A binder at this site has to satisfy several kinds of chemistry at once. The target, a bacterial phosphoribosyl-ATP pyrophosphatase, presents helices bearing clustered carboxylates, scattered positive charges and hydrophobic side chains, along with a short loop that exposes its backbone. The binder is a nanobody (VHH). All structures here are models, and the effects on binding are computed estimates that no experiment has tested.

Target sequence: MDIIKELYSVILDRQKNPEEGSYTNYLLGKGTEKICKKVGEEAVETAIAAAKGNKSEVIAEIADLEYHVLVLMADMGITLDDVEKELRSRR

Starting nanobody: QLQLVESGGGLVQAGGSLRLSCTASGSLSDMGWFRQGPGKEREFVAYISRSGRNTYYADSVKGRFTISRDNAKNTLYLQMNSLKSEDTAVYYCAADTGLTPDRYGVWGKGTRVTVSS

Predicted starting complex, target first:
């Protein structure tokens, strides 16, 4: 959990302090449509890895998917607390 | 400590092609190519993710350059086609060392590319 908060914090820092050659800044600069396409791609890659039965690939694809979802959240101004609140509300 | 060594640079005529290689002493992370031309600041050229599925290029090289990787050989490549005099530079490979794919903390010594008109 701390690593996800750390990752999101780094993404937010990159949004505020852009750097040349940053893939995060490339995605944020392209905007929501591009970011959404990458989220969809990584979700599909996760499913493919799972269908092949390759656990190590699934883990890598989940990490890639989580990263891109966090970039989408930063792009839209959605916080980790927003998502946590939604999940807690389903109890 | 991860070490990166570029090779494949040289003298080529405009319109020609070169393939640069970057060999790492260990496993590759997210990688990039940068270049520094005479009297210019170092600039971004291309990026490739650890898996190889995510790439992007500076506008100046898009359509002419292709970044690729062979993780089994710990080697990064840059295929440069349709070279122009403006592509003359020292080319550096760089490795990401951060949580996000854009903290280039390890750099090679560079390989020189000269494009003659």
């Amino acid at each position: 959990m701390d690593i996800i908060k750390e990752l999101y914090s780094v993404i937010l820092d990159r949004q505020k302090n852009p750097e040349e050659g940053s893939y995060t800044n490339y995605l944020l600069g392209k905007g929501t449509e591009k970011i959404c396409k990458k989220v969809g791609e990584e979700a599909v890659e996760t499913a493919i890895a799972a269908a092949k039965g390759n656990k190590s690939e699934v883990i890598a694809e989940i990490a890639d998917l989580e990263y891109h979802v966090l970039v989408l959240m930063a792009d839209m101004g959605i916080t980790l607390d927003d998502v946590e609140k939604e999940l807690r509300s389903r109890r | 400590q991860l070490q990166l060594v570029e090779s494949g640079g040289g003298l080529v005529q405009a319109g020609g092609s070169l393939r640069l290689s970057c060999t790492a002493s260990g496993s590759l992370s997210d990688m990039g190519w940068f270049r520094q031309g005479p009297g210019k600041e170092r600039e971004f050229v291309a990026y490739i993710s650890r898996s190889g599925r995510n790439t992007y290029y500076a506008d100046s090289v898009k359509g002419r350059f292709t970044i690729s990787r062979d993780n089994a050989k710990n080697t990064l490549y840059l295929q440069m086609n349709s070279l122009k005099s403006e592509d003359t530079a020292v080319y550096y490979c760089a490795a990401d060392t951060g949580l996000t794919p854009d903290r280039y903390g390890v750099w090679g010594k560079g390989t020189r590319v000269t494009v003659s008109s």

Residues are numbered sequentially along each chain, without an antibody numbering scheme. Each variant is made from the incumbent, the best design so far, and compared with it.

T100L replaces a binder threonine that rests against target V10. For this binder, the change is predicted to be about binding-neutral, and the starting design remains the incumbent. The leucine touches target L7 and Y67 instead, so it may simply trade one hydrophobic contact for another of similar worth.

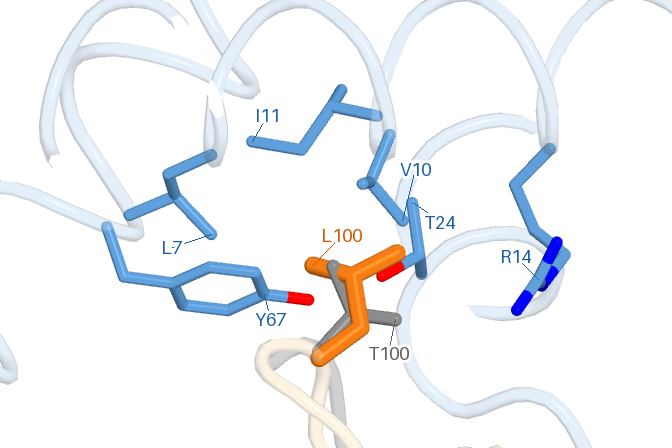
T100L among target L7, V10, I11, R14, T24 and Y67, with the old side chain gray, the new one orange and target residues blue. Dashes in these pictures mark polar contacts in a single prediction; the text counts only contacts that most of the models share.

Y56I changes a tyrosine that hydrogen-bonds to the backbone of target G21 and S22 and lies against those residues, Y23 and Y26. The computed verdict is roughly neutral for binding, and the change is not kept. Isoleucine retains only the contacts with target Y23 and Y26, suggesting that the tyrosine's hydrogen bonds bring little net benefit.

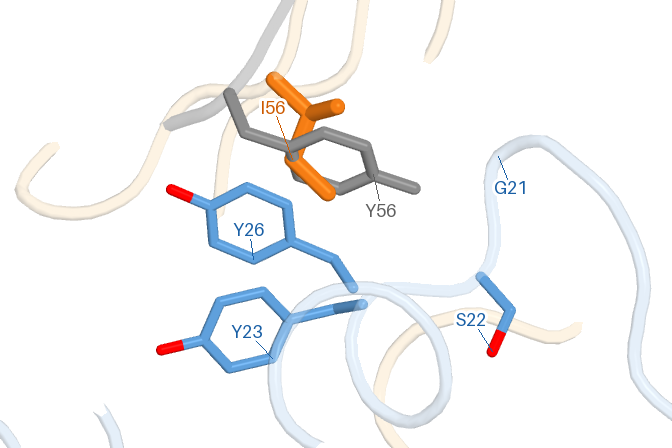
Y56I beside target G21, S22, Y23 and Y26.

R50W+N54D+Y56I+T100L combines both earlier changes with two new ones. Binder R50 has no stable target contact, while N54 leans on target Y23 and hydrogen-bonds to it and to K38. The variant shows better predicted binding and becomes the incumbent.

W50 lies against target A60, E61 and D64 and hydrogen-bonds to D64. D54 forms a salt bridge with target K38, although it sits near the like charges of E41 and E42. I56 touches target Y23 and Y26, and L100 touches V10. Elsewhere, binder R53 is now near the like charge of target K38, and binder F44 loses a backbone hydrogen bond to target E20. The new contacts at 50 and 54 plausibly supply the gain, but neither change is tested alone.

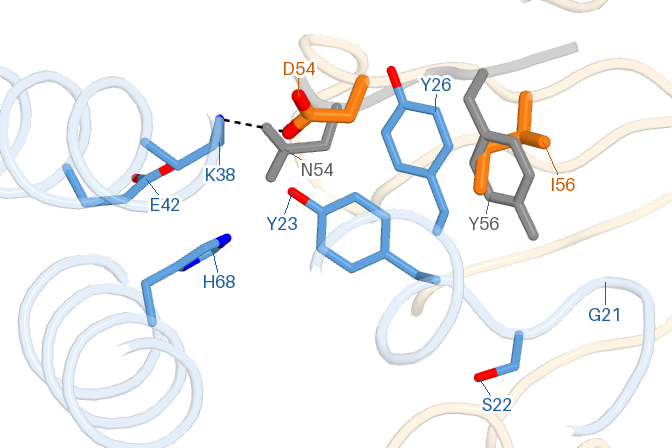
N54D and Y56I with target G21, S22, Y23, Y26, K38, E42 and H68.

D102S shortens an aspartate that hydrogen-bonds to target S22 and T24 and to the backbone of Y23 and T24. In the model this change is approximately binding-neutral, so D102 stays. Serine only grazes target S22 and Y23. The contacts do not explain why losing those bonds costs so little, though a small polar group might leave room for water.

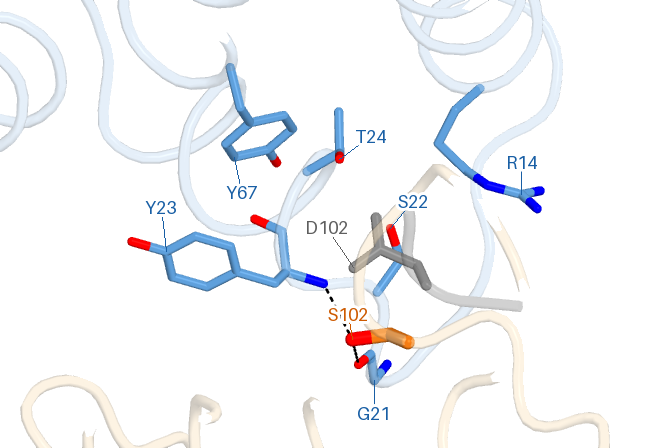
D102S near target R14, G21, S22, Y23, T24 and Y67.

M31A trims a binder methionine that makes no lasting contact with the target. The predicted verdict is stabilizing for binding, and A31 is carried forward. Alanine makes no lasting contact either, so the interface offers no direct explanation. An effect on the nanobody's own packing or loop shape is possible.

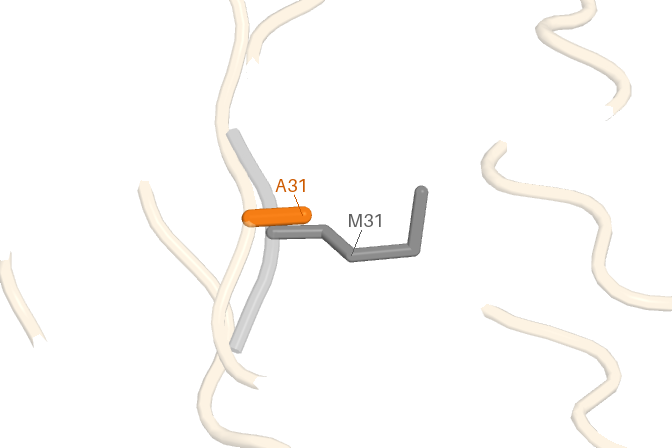
M31A, with no target residue close enough to be drawn.

R53M changes an arginine that forms salt bridges with target E42, E45, E61 and D64 and lies near K38. The variant shows much poorer predicted binding and is discarded. Methionine merely brushes target E41, while binder W50 loses contact with target E61 and binder L100 with target R14. A long but uncharged side chain apparently cannot stand in for a cation among these carboxylates.

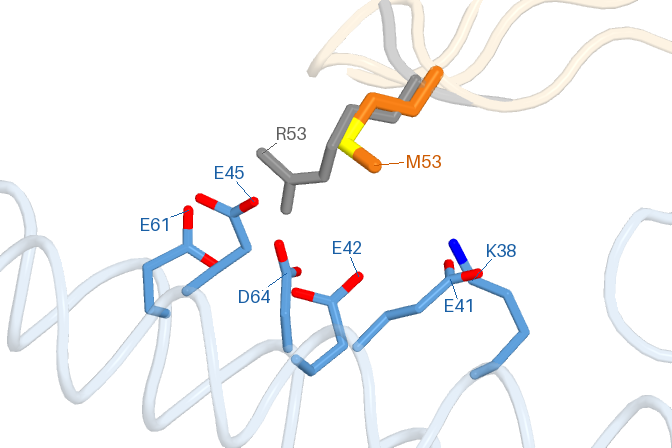
R53M with target K38, E41, E42, E45, E61 and D64.

Y47W+R103S alters a tyrosine resting on target Y23 and an arginine close to the like charge of target R14. For this binder, the pair is predicted to help binding, and both changes enter the incumbent. W47 still meets target Y23, and S103 hardly reaches R14. Binder P101 gains a contact with target Y23 as D102 loses one, and R53 gives up its salt bridge to target D64. Less repulsion, a broader aromatic face or both could account for the gain.

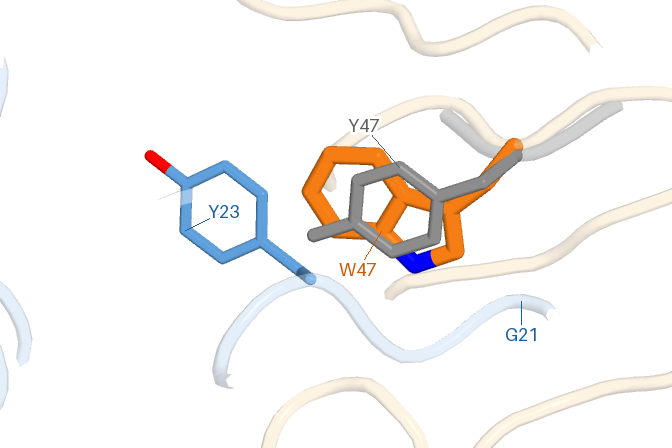
Y47W beside target G21 and Y23.

L100I+D102T+S103I+Y104W reworks one stretch of the binder. L100 touches target V10, I11, R14 and Y67; D102 now adds a salt bridge with target R14 to its hydrogen bonds; S103 grazes R14; and Y104 rests on target G21 and hydrogen-bonds to its backbone. The computed verdict is strongly destabilizing for binding, and the incumbent stands.

I100 contacts target L7, V10, R14 and Y67. T102 hydrogen-bonds to target R14 and touches S22 but lacks the aspartate's network, while I103 and W104 hold no stable contact. Binder R53 regains its bridge to target D64. Lost polar contacts are a likely cause, though no single change can be blamed.

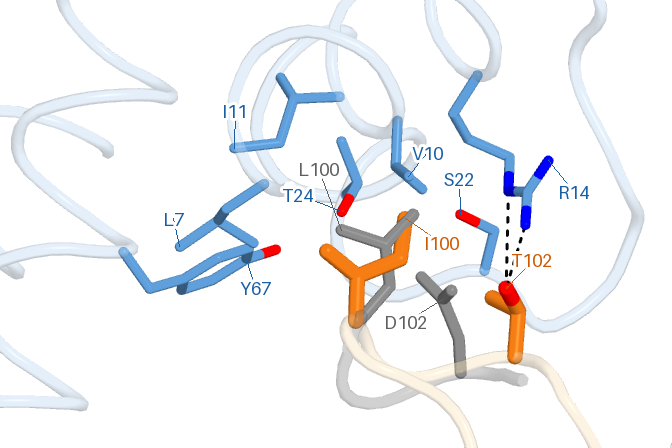
L100I and D102T among target L7, V10, I11, R14, S22, T24 and Y67.

W47M replaces the tryptophan lying against target Y23. The variant shows far poorer binding in the model, so W47 is retained. Methionine still reaches Y23, but binder P101 loses that partner and binder L100 loses target Y67, even as R53 recovers its bridge to target D64. An aromatic ring at 47 may support the surrounding packing in a way that a flexible chain cannot.

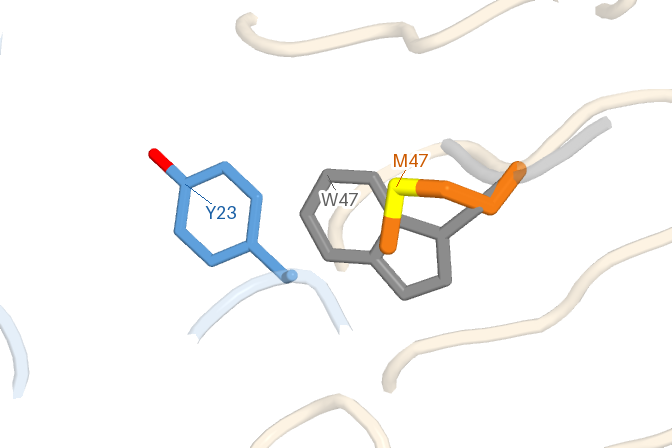
W47M next to target Y23.

R53S changes the arginine that, in this incumbent, pairs with target E42, E45 and E61. The change is expected to hinder binding severely and is not adopted. Serine finds no steady partner. Together with R53M, this points to a need for positive charge reaching into the acidic cluster.

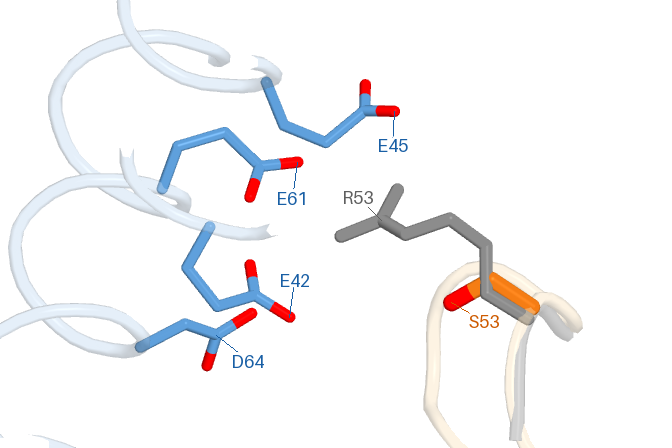
R53S with target E42, E45, E61 and D64.

Y104Q replaces the tyrosine that touches target G21 and hydrogen-bonds to its backbone. The predicted verdict is strongly destabilizing for binding, and Y104 stays. The model cannot place this variant reliably on the target, so its contacts cannot be read. Glutamine can donate hydrogen bonds but may lack the reach and rigidity of the ring.

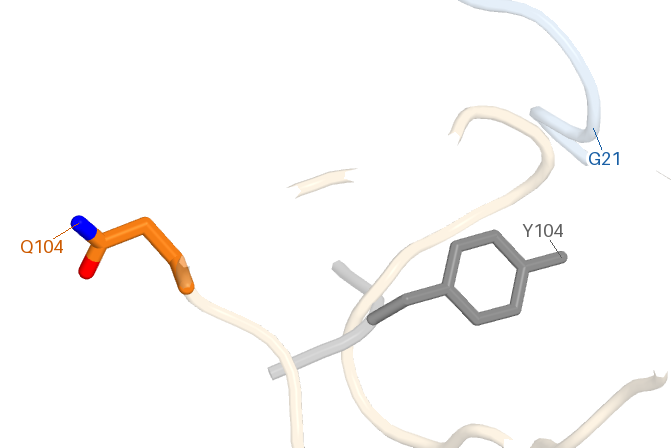
Y104Q near target G21, with the variant laid onto the earlier design's pose.

D96S changes a binder aspartate with no persistent target contact. The variant shows better computed binding and takes over as incumbent. Serine has no persistent contact either, leaving the gain unexplained by the interface. Removing a negative charge might suit a site rich in carboxylates, or might alter the conformation of the binder's loop.

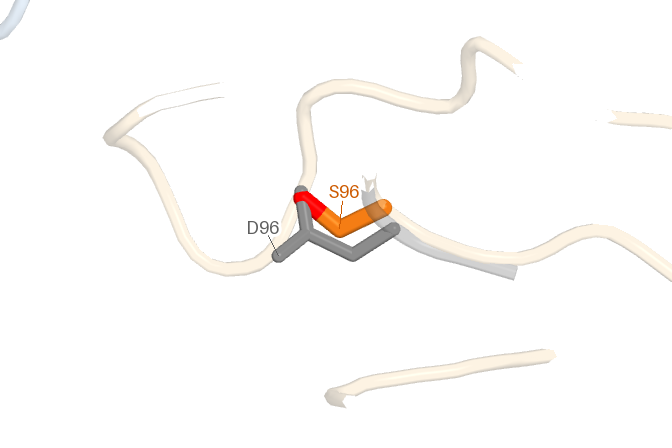
D96S, with no target residue near enough to show.

L100Y puts an aromatic ring in place of a leucine nestled against target V10, I11 and R14. For this binder, the change is predicted to hinder binding greatly, and L100 remains. Tyrosine keeps target V10 and R14 but loses I11, and binder D102 loses a hydrogen bond to target T24. The ring is probably too bulky for a spot that accepts threonine or leucine.

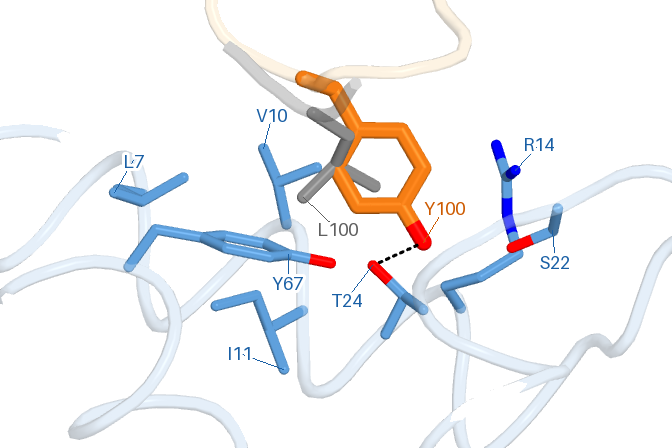
L100Y among target L7, V10, I11, R14, S22, T24 and Y67.

I56R+D102Y changes an isoleucine touching target Y26 and the aspartate bonded to target R14, S22, Y23 and T24. The modeled verdict is heavily destabilizing for binding, and neither change is kept. R56 still touches target Y26, while Y102 lies against G21, S22 and Y23 without the former polar bonds. Binder F44 also loses its hold on target E20 and G21. Bulk at 102 may push the binder off this loop, although R56 could contribute.

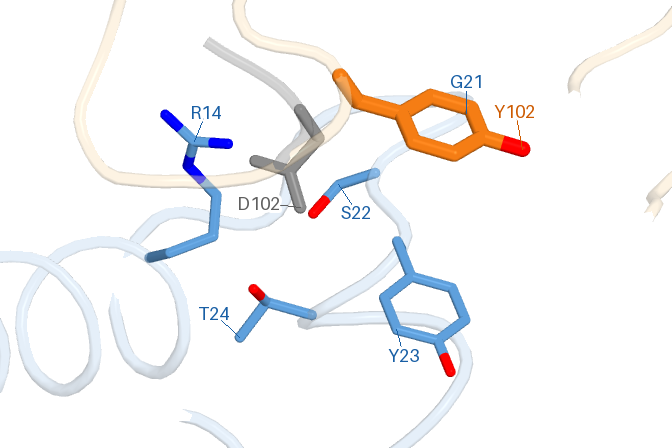
D102Y with target R14, G21, S22, Y23 and T24.

L100V+Y104T shortens both the leucine on target V10, I11 and R14 and the tyrosine bonded to the backbone of target G21. The variant shows much poorer predicted binding, leaving the incumbent in place. V100 touches target V10 and Y67, and T104 has no steady partner. Binder F44 loses its backbone bond to target E20, while D54 gains contact with target Y23. Shorter reach at either position could be responsible.

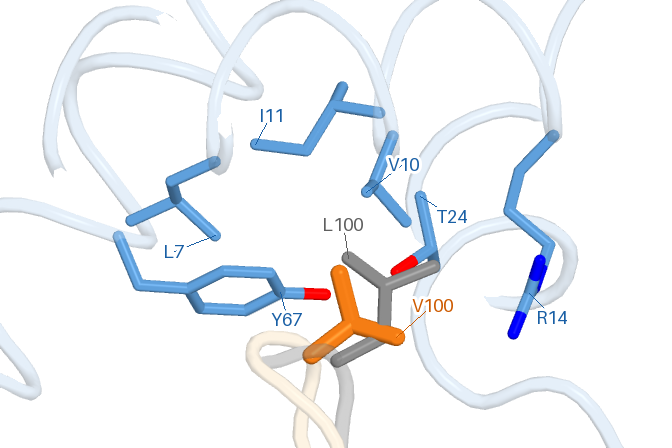
L100V among target L7, V10, I11, R14, T24 and Y67.

W50H+I56Y+L99V+D102L spans the interface. W50 touches target A60 and E61 and hydrogen-bonds to D64, I56 touches target Y26, L99 covers target I3, E6 and L7, and D102 bonds to target R14 and S22 through T24. Together the changes are predicted to hinder binding sharply, and all are dropped.

H50 keeps only the bond to target D64, Y56 meets target G21 and Y26, and V99 has no stable contact. L102 touches target Y67 and makes a backbone hydrogen bond to R14. Binder D54 stops packing against target K38, and L100 against target V10 and I11. The loss probably reflects both thinner packing and the missing aspartate network, in unknown shares.

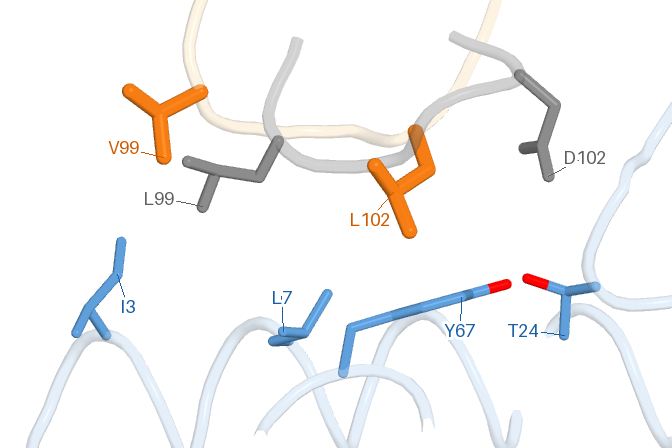
D102L and L99V with target I3, L7, T24 and Y67, the old binder laid onto the new pose.

Y104S exchanges the tyrosine bonded to the backbone of target G21 for serine. The computed verdict is destabilizing for binding, and the incumbent is unchanged. Serine makes no lasting contact. Binder F44 loses its bond to target E20, P101 loses target Y23, and D54 shifts its packing from target K38 to Y23. A hydroxyl seems useful here only when a ring holds it out toward the loop.

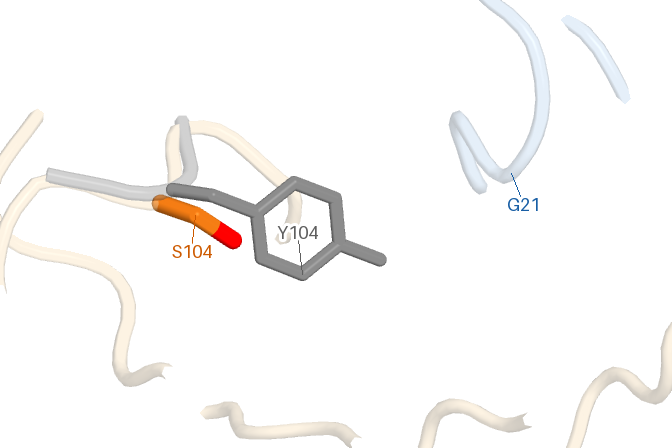
Y104S near target G21.

D102M replaces the aspartate that pairs with target R14 and hydrogen-bonds to S22, Y23 and T24. The variant shows far poorer predicted binding and is set aside. Methionine contacts only target Y23, and binder F44 again loses target E20 and G21. Since serine is tolerated in an earlier incumbent, the damage may come from placing a larger, nonpolar group in a polar spot as much as from losing bonds.

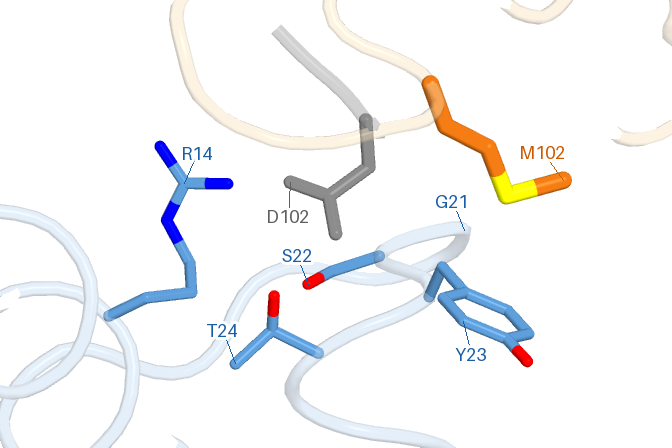
D102M with target R14, G21, S22, Y23 and T24.

The best design overall carries M31A+Y47W+R50W+N54D+Y56I+D96S+T100L+R103S. It is predicted to bind far better than the starting nanobody, and its interface is modeled with confidence.

Final nanobody: QLQLVESGGGLVQAGGSLRLSCTASGSLSDAGWFRQGPGKEREFVAWISWSGRDTIYADSVKGRFTISRDNAKNTLYLQMNSLKSEDTAVYYCAASTGLLPDSYGVWGKGTRVTVSS

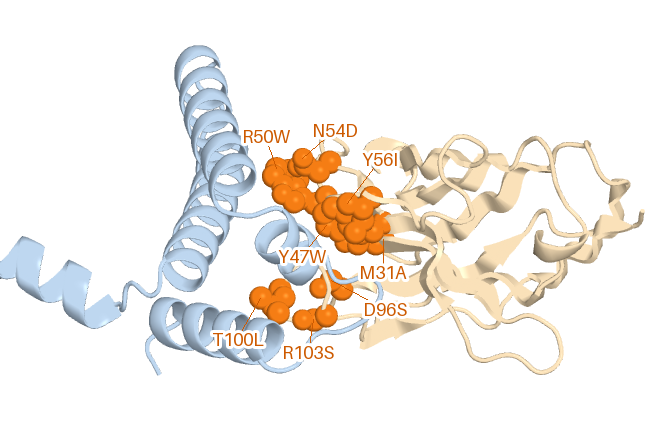
The whole final complex, with the target pale blue, the binder pale orange and the side chains that differ from the start as orange spheres.

Against this target, the predictions favor an arginine at binder position 53, reaching target E42, E45 and E61, and an aromatic ring at 47, lying on target Y23. Along the target loop they favor tyrosine at 104, bonded to the backbone of G21 and accompanied by binder F44 on E20 and G21. Position 102 suits a small polar residue: aspartate makes the fullest network, though serine fares about as well where tested.

Leucines at binder 99 and 100 cover the target helix from I3 to R14. Binder W50, beside target A60, E61 and D64, and binder D54, paired with target K38, belong to a favored combination, as does removing the positive charge at 103 near target R14, but their separate contributions are unknown. Position 56 accepts tyrosine or isoleucine against target Y26, and the small residues A31 and S96 are favored without steady target contact.

The predictions argue against an uncharged residue at 53, methionine at 47, a bulky ring at 100, large hydrophobic side chains at 102, and giving up the tyrosine at 104.